# Fitting a helical minibinder to a basic patch on a tRNA-binding protein

How do you hold on to a surface dominated by arginine and lysine? Each of these flexible side chains has a hydrocarbon stem and a positively charged tip, and covering either the tip or the nearby backbone means replacing hydrogen bonds to water. A stretch of strand and loop on a tRNA-binding protein from Actinomycetota poses this problem.

The target's sequence: MPNVSSTSAAQPPAKPQVSPDQFFAVDIRVGRVTDVESFPEARRPAWKLTVDFGAEIGTLRTSAQVTNYRREELLGRLVVGVVNIGAKRIAGFKSEFLLLGAQDGDGTVHLLDPGTGVSPGDVIC

The starting minibinder, 92 residues long: GGVIMTAEQINATAQRNLDAFYALEHLLTDEAERRLRELYGRVSDLIDSIRLSLAAGEVSDEMAEFLLDNMQGLKADIEAQIERIRAHRAAQ

Co-folded model of the target and the binder:
Amino acid sequence: MPNVSSTSAAQPPAKPQVSPDQFFAVDIRVGRVTDVESFPEARRPAWKLTVDFGAEIGTLRTSAQVTNYRREELLGRLVVGVVNIGAKRIAGFKSEFLLLGAQDGDGTVHLLDPGTGVSPGDVIC
Amino acid sequence: GGVIMTAEQINATAQRNLDAFYALEHLLTDEAERRLRELYGRVSDLIDSIRLSLAAGEVSDEMAEFLLDNMQGLKADIEAQIERIRAHRAAQ
Repeated sequence: MPNVSSTSAAQPPAKPQVSPDQFFAVDIRVGRVTDVESFPEARRPAWKLTVDFGAEIGTLRTSAQVTNYRREELLGRLVVGVVNIGAKRIAGFKSEFLLLGAQDGDGTVHLLDPGTGVSPGDVIC
Repeated sequence: GGVIMTAEQINATAQRNLDAFYALEHLLTDEAERRLRELYGRVSDLIDSIRLSLAAGEVSDEMAEFLLDNMQGLKADIEAQIERIRAHRAAQ
């Protein structure tokens, strides 16, 4: 479907139905950002994030196009990540998980907030 | 060249290509350069296959976008490692 409008009225079309098994195969966890590094080699503005996903998963790194957040806003933040989709190569960097966010009409990413009362490694379902 | 592949075949091949690069990415030998050049060809073939498979309806737009971006990044990293090997050899 072509995107013919610059207003927020046009949304992507609905995706086909999936089975519950397809959904439950995706490993989605709460993590805590423990380090934020600049990534000047990236083609698009991005941070390198180090995220603690708890004892079972451990610490993983990712490249995320969330420079709309300052480093101080990211450090210590609880985030939501997909940890079993495989690594991606970005400008010599091994990006080990997908950081989840909502993309608004301008393409800006707003990070998901897992809420209070959860800890690194907790499962999103 | 590429061939039409299932989503499962594409994912498995992408992972094998990534694993092959991880085994080579820090080596500076002539043998590693030969293997990296072979891997470059395999990654190029997979890129072609992803495009053909997308056109054939075997993979979604989102899957193709993710995998093409990843395989293009891998191609660039292979090129960079080959250049590091060549620079190392020239300094000997």

All structures and binding changes here come from a computer model's assessment of each interface, not from measurement.

In the starting design, the binder's Leu18, Phe21, Tyr22 and Glu25 in helix 1, with Leu74 and Asp77 in helix 3, gather around the target's Arg89. Binder Asp69 and Asn70, also in helix 3, lie against the target's Lys88.

## Where helices 1 and 3 meet the target

Does E25R compromise binding relative to the starting design? Yes, it is predicted to do so severely. Binder Glu25 forms a salt bridge with target Arg89, and with arginine in its place the model finds no reliable arrangement of the complex. The likely reason is that an attraction has become a repulsion between positive charges.

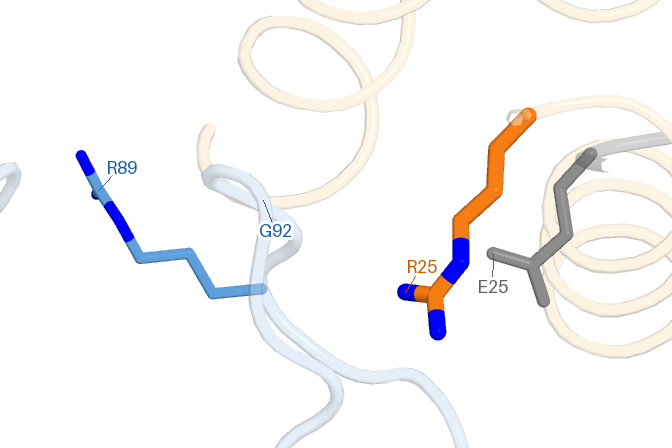
E25R is shown near target Arg89 and Gly92, with the old side chain in gray, the new one in orange and the target's residues in blue. The close-ups each come from a single predicted structure, whose polar contacts are dashed; only those that persist from model to model count as bonds in the text.

Do F21E, E25D and F66W together damage binding? They do; predicted binding suffers greatly, and the mutant's placement is uncertain. Originally, binder Phe21 and Glu25 meet target Arg89, while Phe66 in helix 3 grazes target Lys88 and Leu98. Losing a ring or shortening the acid could each hurt, but this mutant cannot separate the three substitutions.

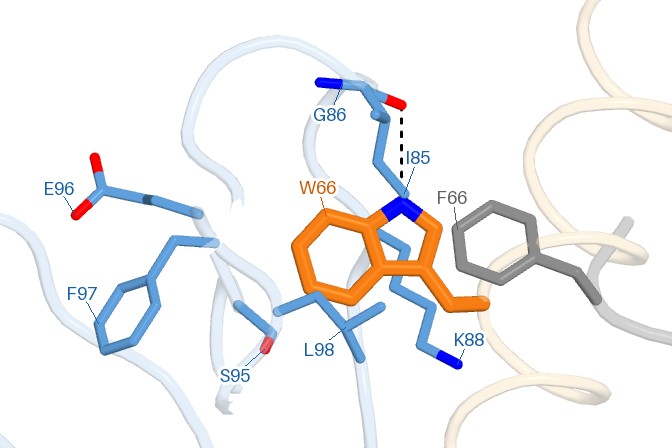
F66W is shown with target residues including Gly86, Lys88 and Leu98.

Following Y22N, G73S and D77E, how does the binder compare with the starting design? It is predicted to bind worse. Before the change, binder Tyr22 rests on target Arg89 and Lys94, Gly73 just reaches Arg89, and Asp77 pairs with Arg89 while hydrogen bonding to the backbone of target Gly92. The new contacts cannot be modelled reliably, so the cause stays open.

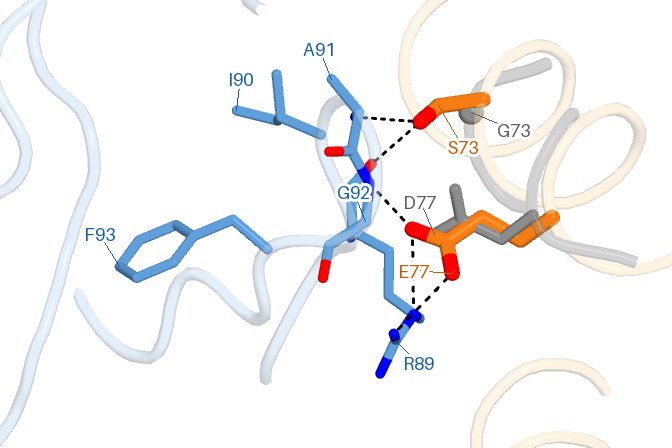
D77E and G73S are shown beside the target segment from Arg89 to Phe93.

Does combining Y22A, N70E and D77L compromise binding? Yes, the computed loss is large, with no dependable bound structure. Binder Asn70 had hydrogen bonded to the backbone of target Ala87 and Arg89, and a glutamate side chain cannot donate such bonds. Alanine also removes the ring at 22 and leucine the charge at 77, so any of the three may contribute.

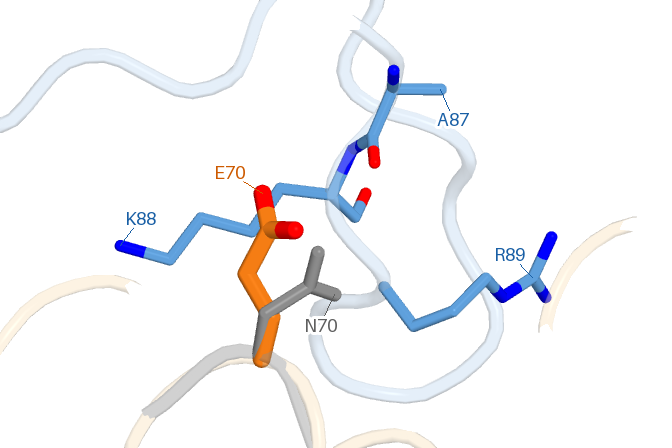
N70E is overlaid on the earlier design's pose, near target Ala87, Lys88 and Arg89.

## Helix 3 along the target's Lys88 and Arg89

Does F66W alone damage binding to the target? It doesn't; predicted binding improves. Where binder Phe66 only brushed target Lys88 and Leu98, Trp66 settles against Lys88, probably because its larger ring covers more of the lysine's stem. This suggests that the earlier loss with F66W came from F21E, E25D or both. The mutant becomes the best design so far, and Trp66 is carried forward.

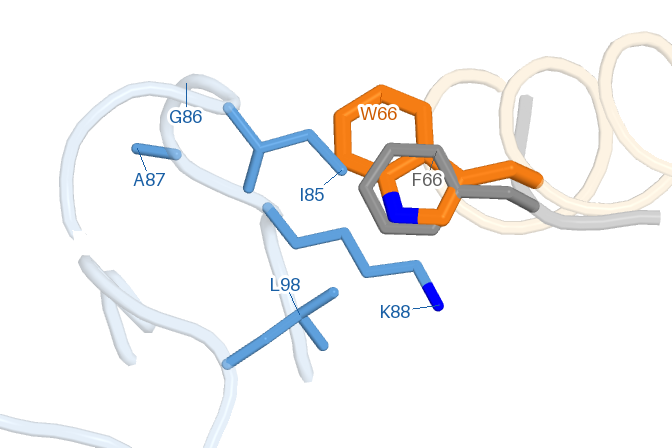
F66W is shown with target Ile85 through Lys88, and Leu98.

Following N70L, how does the binder compare with the best design so far? It is expected to bind far worse, and no longer docks convincingly. Leucine is close to asparagine in size, but its side chain cannot hydrogen bond to the backbone of target Ala87 and Arg89. This single substitution suggests that the amide matters, beyond the space it fills.

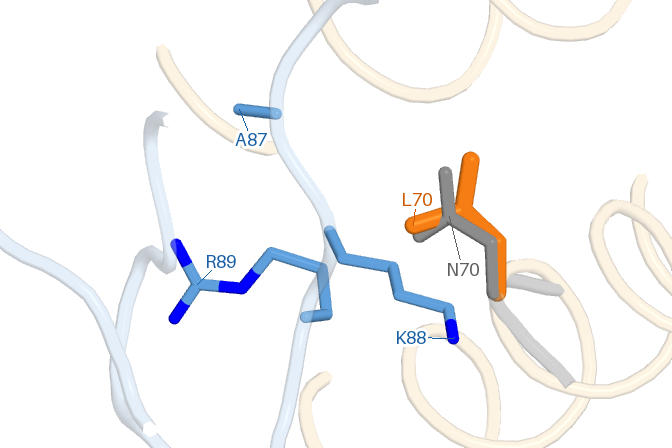
N70L is overlaid on the earlier design's pose, beside target Ala87, Lys88 and Arg89.

Do W66V, N70W and D77I compromise binding? Yes, heavily in the prediction, which leaves the binding mode unresolved. Valine offers less surface to target Lys88, tryptophan replaces the amide that bonded to the target backbone, and isoleucine cannot form a salt bridge with target Arg89. Hydrophobic bulk seems a poor replacement for these polar contacts, though each substitution's share is unknown.

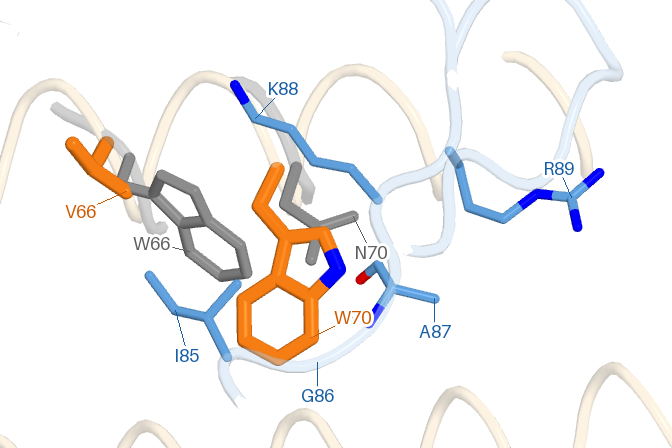
N70W and W66V are overlaid on the earlier design's pose, along target Ile85 through Arg89.

Is binding damaged by Y22D, L74Y and D77H together? It is; modelled binding falls sharply. Binder Tyr22, Leu74 and Asp77 all lay against target Arg89, and no trustworthy complex emerges without them. Crowding at 74 and the lost charge at 77 are plausible causes, and the effect of Asp22 cannot be read separately.

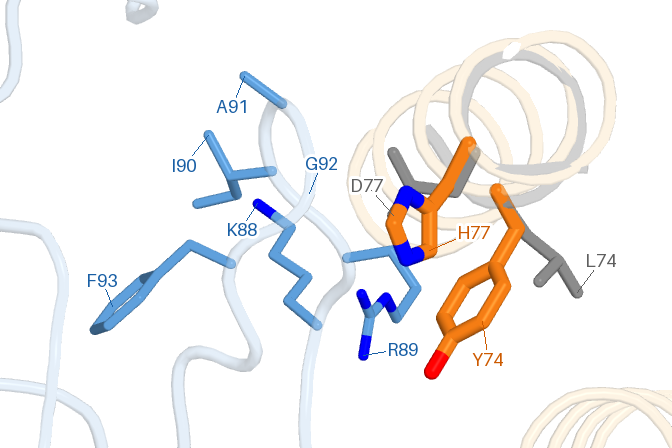
D77H and L74Y are overlaid on the earlier design's pose, along target Lys88 through Phe93.

Following F21D, N70D and D77E, how does the binder fare? It is predicted to bind far worse than the best design so far, with no clear placement. The substitutions alter a light contact with target Arg89, the amide that bonds to its backbone, and an acid that pairs with its tip. Extra negative charge is apparently not enough, even against a basic patch.

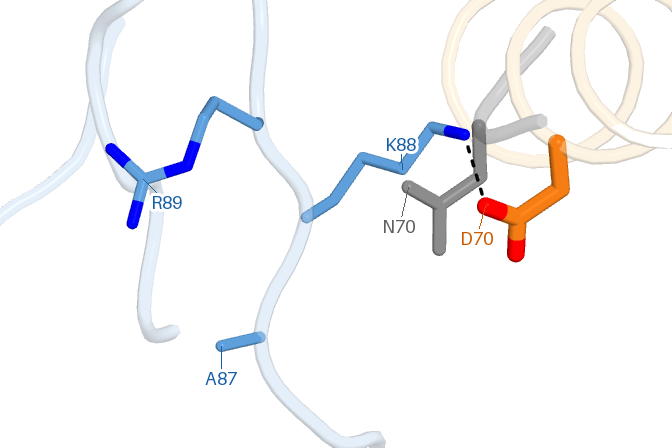
N70D is shown with target Ala87, Lys88 and Arg89.

## Helix 2

Does E38A compromise binding relative to the best design so far? No, the prediction is about the same. Neither Glu38 nor Ala38, in the binder's helix 2, keeps any lasting contact with the target, which probably explains the tolerance. The substitution is not carried forward.

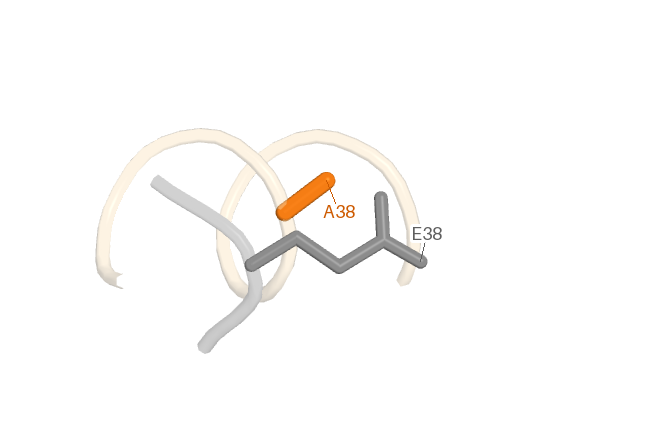
E38A is shown with no target residue close enough to be drawn.

## The side chains around the target's Arg89

Does D77E on its own damage binding? It does; predicted binding suffers badly, and the model cannot place the binder with confidence. Glutamate keeps the charge but adds a methylene group. Binder Asp77 reaches both the side chain of target Arg89 and the backbone of Gly92, and that geometry seems to need the shorter acid. D77E may therefore have contributed to both earlier losses that included it.

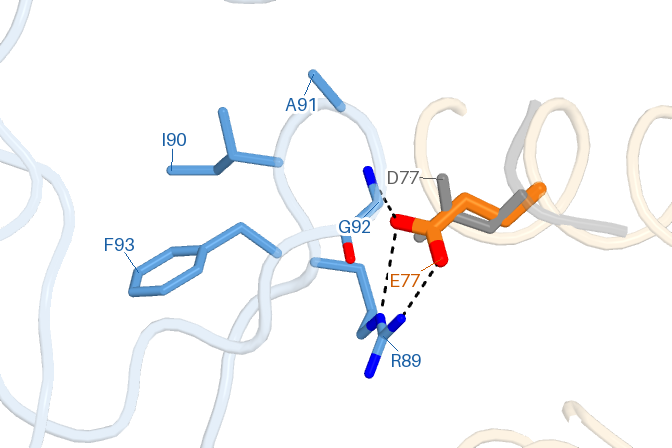
D77E is shown beside target Arg89, Ile90, Ala91, Gly92 and Phe93.

Following Y22F, how does the binder compare with the best design so far? Its computed binding is worse. Binder Tyr22 lies against both target Arg89 and Lys94, whereas Phe22 keeps only the Lys94 contact. Just a hydroxyl has gone, which suggests that a polar tip is useful between these charged residues.

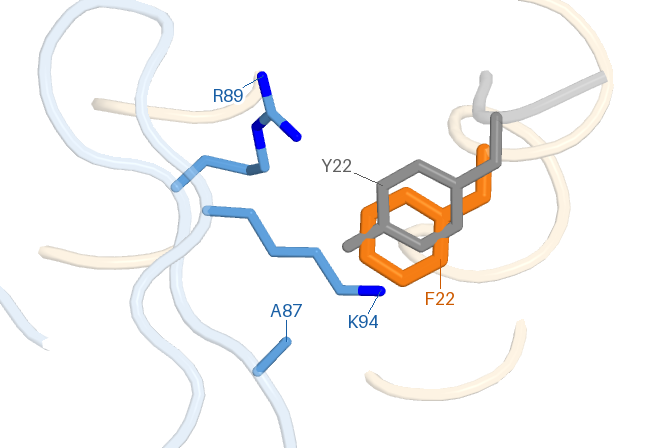
Y22F is shown with target Ala87, Arg89 and Lys94.

Does L74W compromise binding? Yes, by a wide predicted margin. Binder Leu74 provides a compact nonpolar surface for target Arg89, and the tryptophan mutant yields no credible docking. The large ring probably crowds the space the arginine occupies, so the same side chain that helps at 66 is unwelcome here.

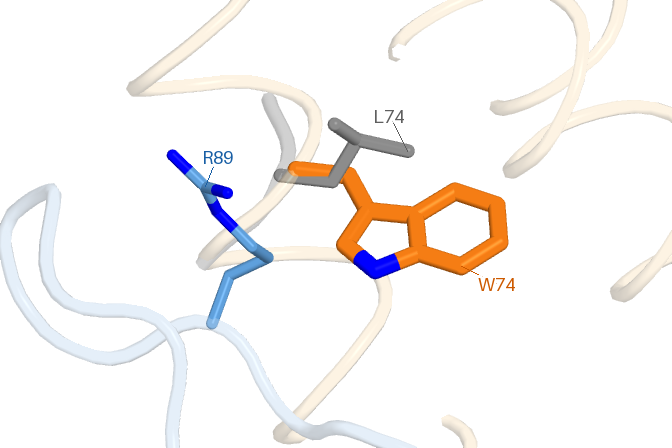
L74W is shown next to target Arg89.

Does F21N damage binding to the target? It does; modelled binding drops steeply, and the complex becomes uncertain. Binder Phe21 only skims target Arg89 in the best design so far, so its contact does not explain so large a loss. The ring may help support neighboring side chains, or asparagine may suit the helix poorly.

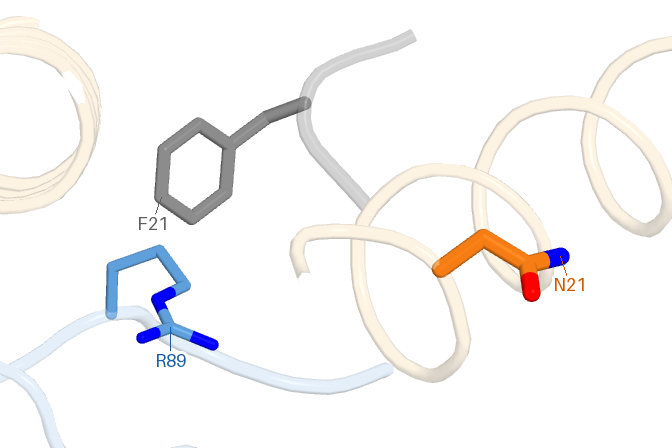
F21N is overlaid on the earlier design's pose, next to target Arg89.

Following F21D, D69A and L74H, where does the binder stand? It is predicted to bind far worse, and its new contacts cannot be read. Alanine cannot keep binder Asp69's salt bridge with target Lys88, while the other substitutions put polar groups where nonpolar ones flanked target Arg89. Since 21 and 74 are each sensitive alone, the value of Asp69 remains unsettled.

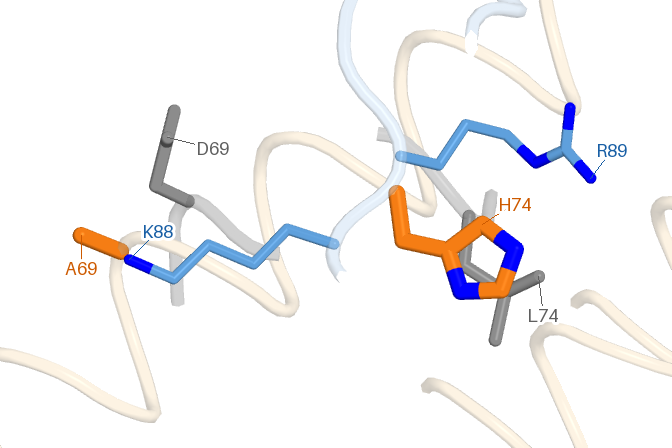
D69A and L74H are shown with target Lys88 and Arg89.

## The target's flanking lysines and the strand beside them

Does W66Y compromise binding relative to the best design so far? No, the two are about level in the prediction. Binder Trp66 rests on target Lys88, and Tyr66 keeps that contact while also meeting target Leu98. Either ring seems able to cover the lysine's stem, and Trp66 stays.

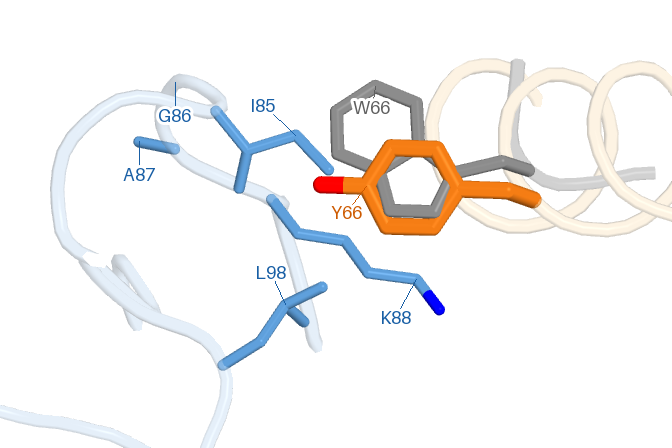
W66Y is shown with target Ile85 through Lys88, and Leu98.

Does Y22Q damage binding to the target? It doesn't; computed binding improves. Binder Tyr22's packing against target Arg89 and Lys94 gives way to a hydrogen bond from Gln22 to Lys94. A flexible amide can accept a bond from the lysine's charged tip, which appears to be worth more than the ring. Gln22 joins Trp66 in the best design so far.

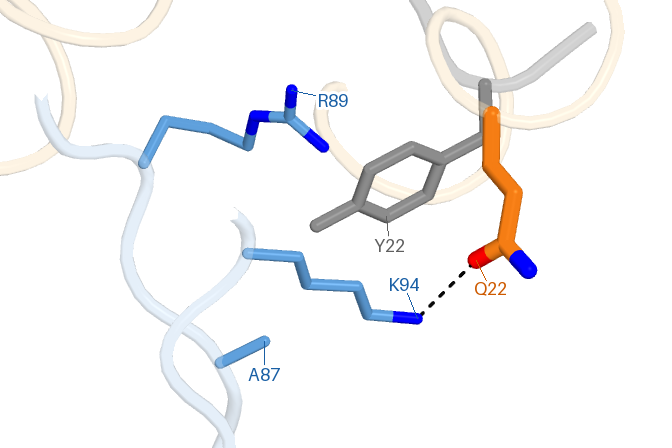
Y22Q is shown with target Ala87, Arg89 and Lys94.

Following Q22I, how does the binder compare with the best design so far? It is expected to bind worse. Binder Ile22 still touches target Lys94, but cannot make glutamine's hydrogen bond. As with Y22F, a purely nonpolar side chain seems to serve this position less well than the polar one it replaces.

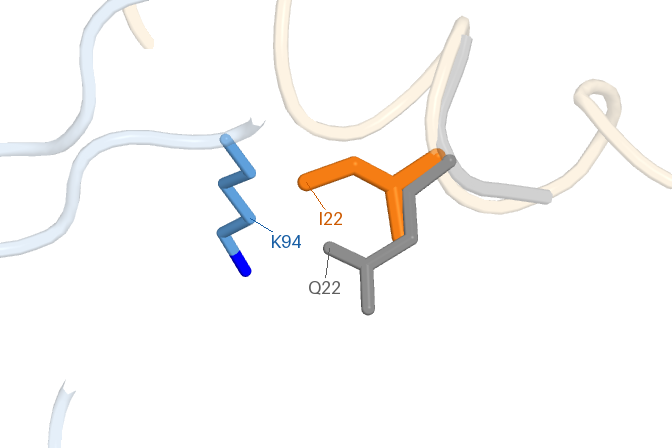
Q22I is shown next to target Lys94.

Do Q9E, Q22D and G73N together compromise binding? No, they give a predicted improvement, and all three are kept. Binder Asp22 lies against target Lys94 and replaces the neutral hydrogen bond with a salt bridge. Where Gly73 hardly reached target Arg89, Asn73 nestles against it and hydrogen bonds to its backbone. Position 9, in helix 1, has no stable target contact before or after. The new contacts make 22 and 73 the likelier contributors, but none of the substitutions is isolated.

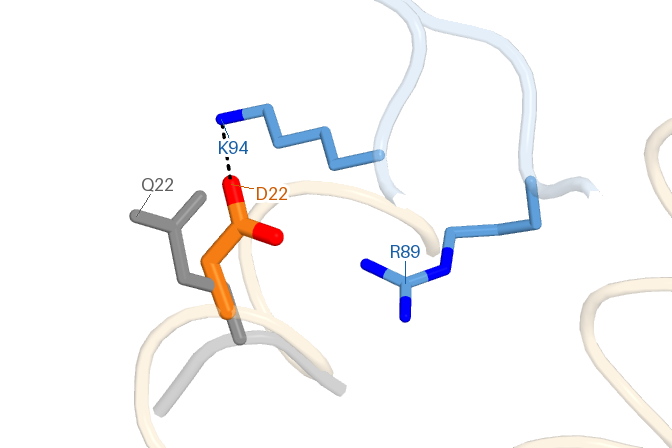
Q22D is shown with target Arg89 and Lys94.

## The interface as a whole

This last mutant is the best design overall. It differs from the start by Q9E, Y22D, F66W and G73N, and is predicted to bind far better than the starting design.

Its sequence: GGVIMTAEEINATAQRNLDAFDALEHLLTDEAERRLRELYGRVSDLIDSIRLSLAAGEVSDEMAEWLLDNMQNLKADIEAQIERIRAHRAAQ

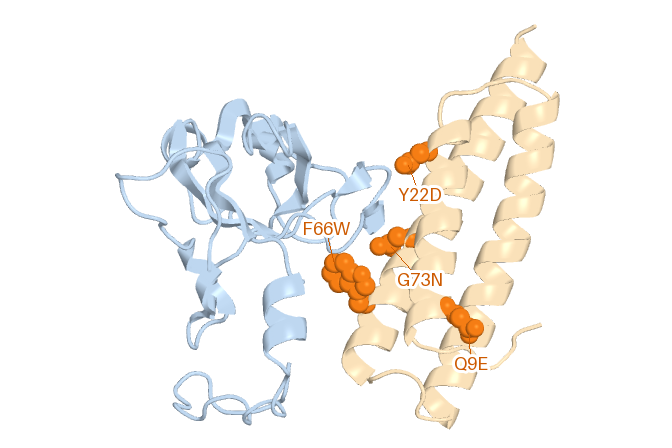
The whole final complex is shown with the target in pale blue, the binder in pale orange and the side chains that differ from the start as orange spheres.

What, then, does this target want from a binder? The predictions favor a closely fitted site for target Arg89, with binder Leu18, Phe21 and Leu74 supplying nonpolar surface and Glu25 and Asp77 supplying opposite charge. They also favor hydrogen bonds to the target's backbone, from Asn70, Asp77 and possibly Asn73, whose benefit is seen only in combination.

The lysines allow more choice. Target Lys88 is best served in the models by tryptophan or tyrosine at binder position 66, with Asp69 pairing alongside. Target Lys94 suits a polar partner at 22: glutamine helps by itself, and aspartate forms a salt bridge in the best combination.

The predictions argue against a positive charge at 25, a small polar residue at 21, a purely nonpolar one at 22, loss of the amide at 70 and a bulky ring at 74. At 77 they disfavor even glutamate, so match the length of a side chain as carefully as its charge.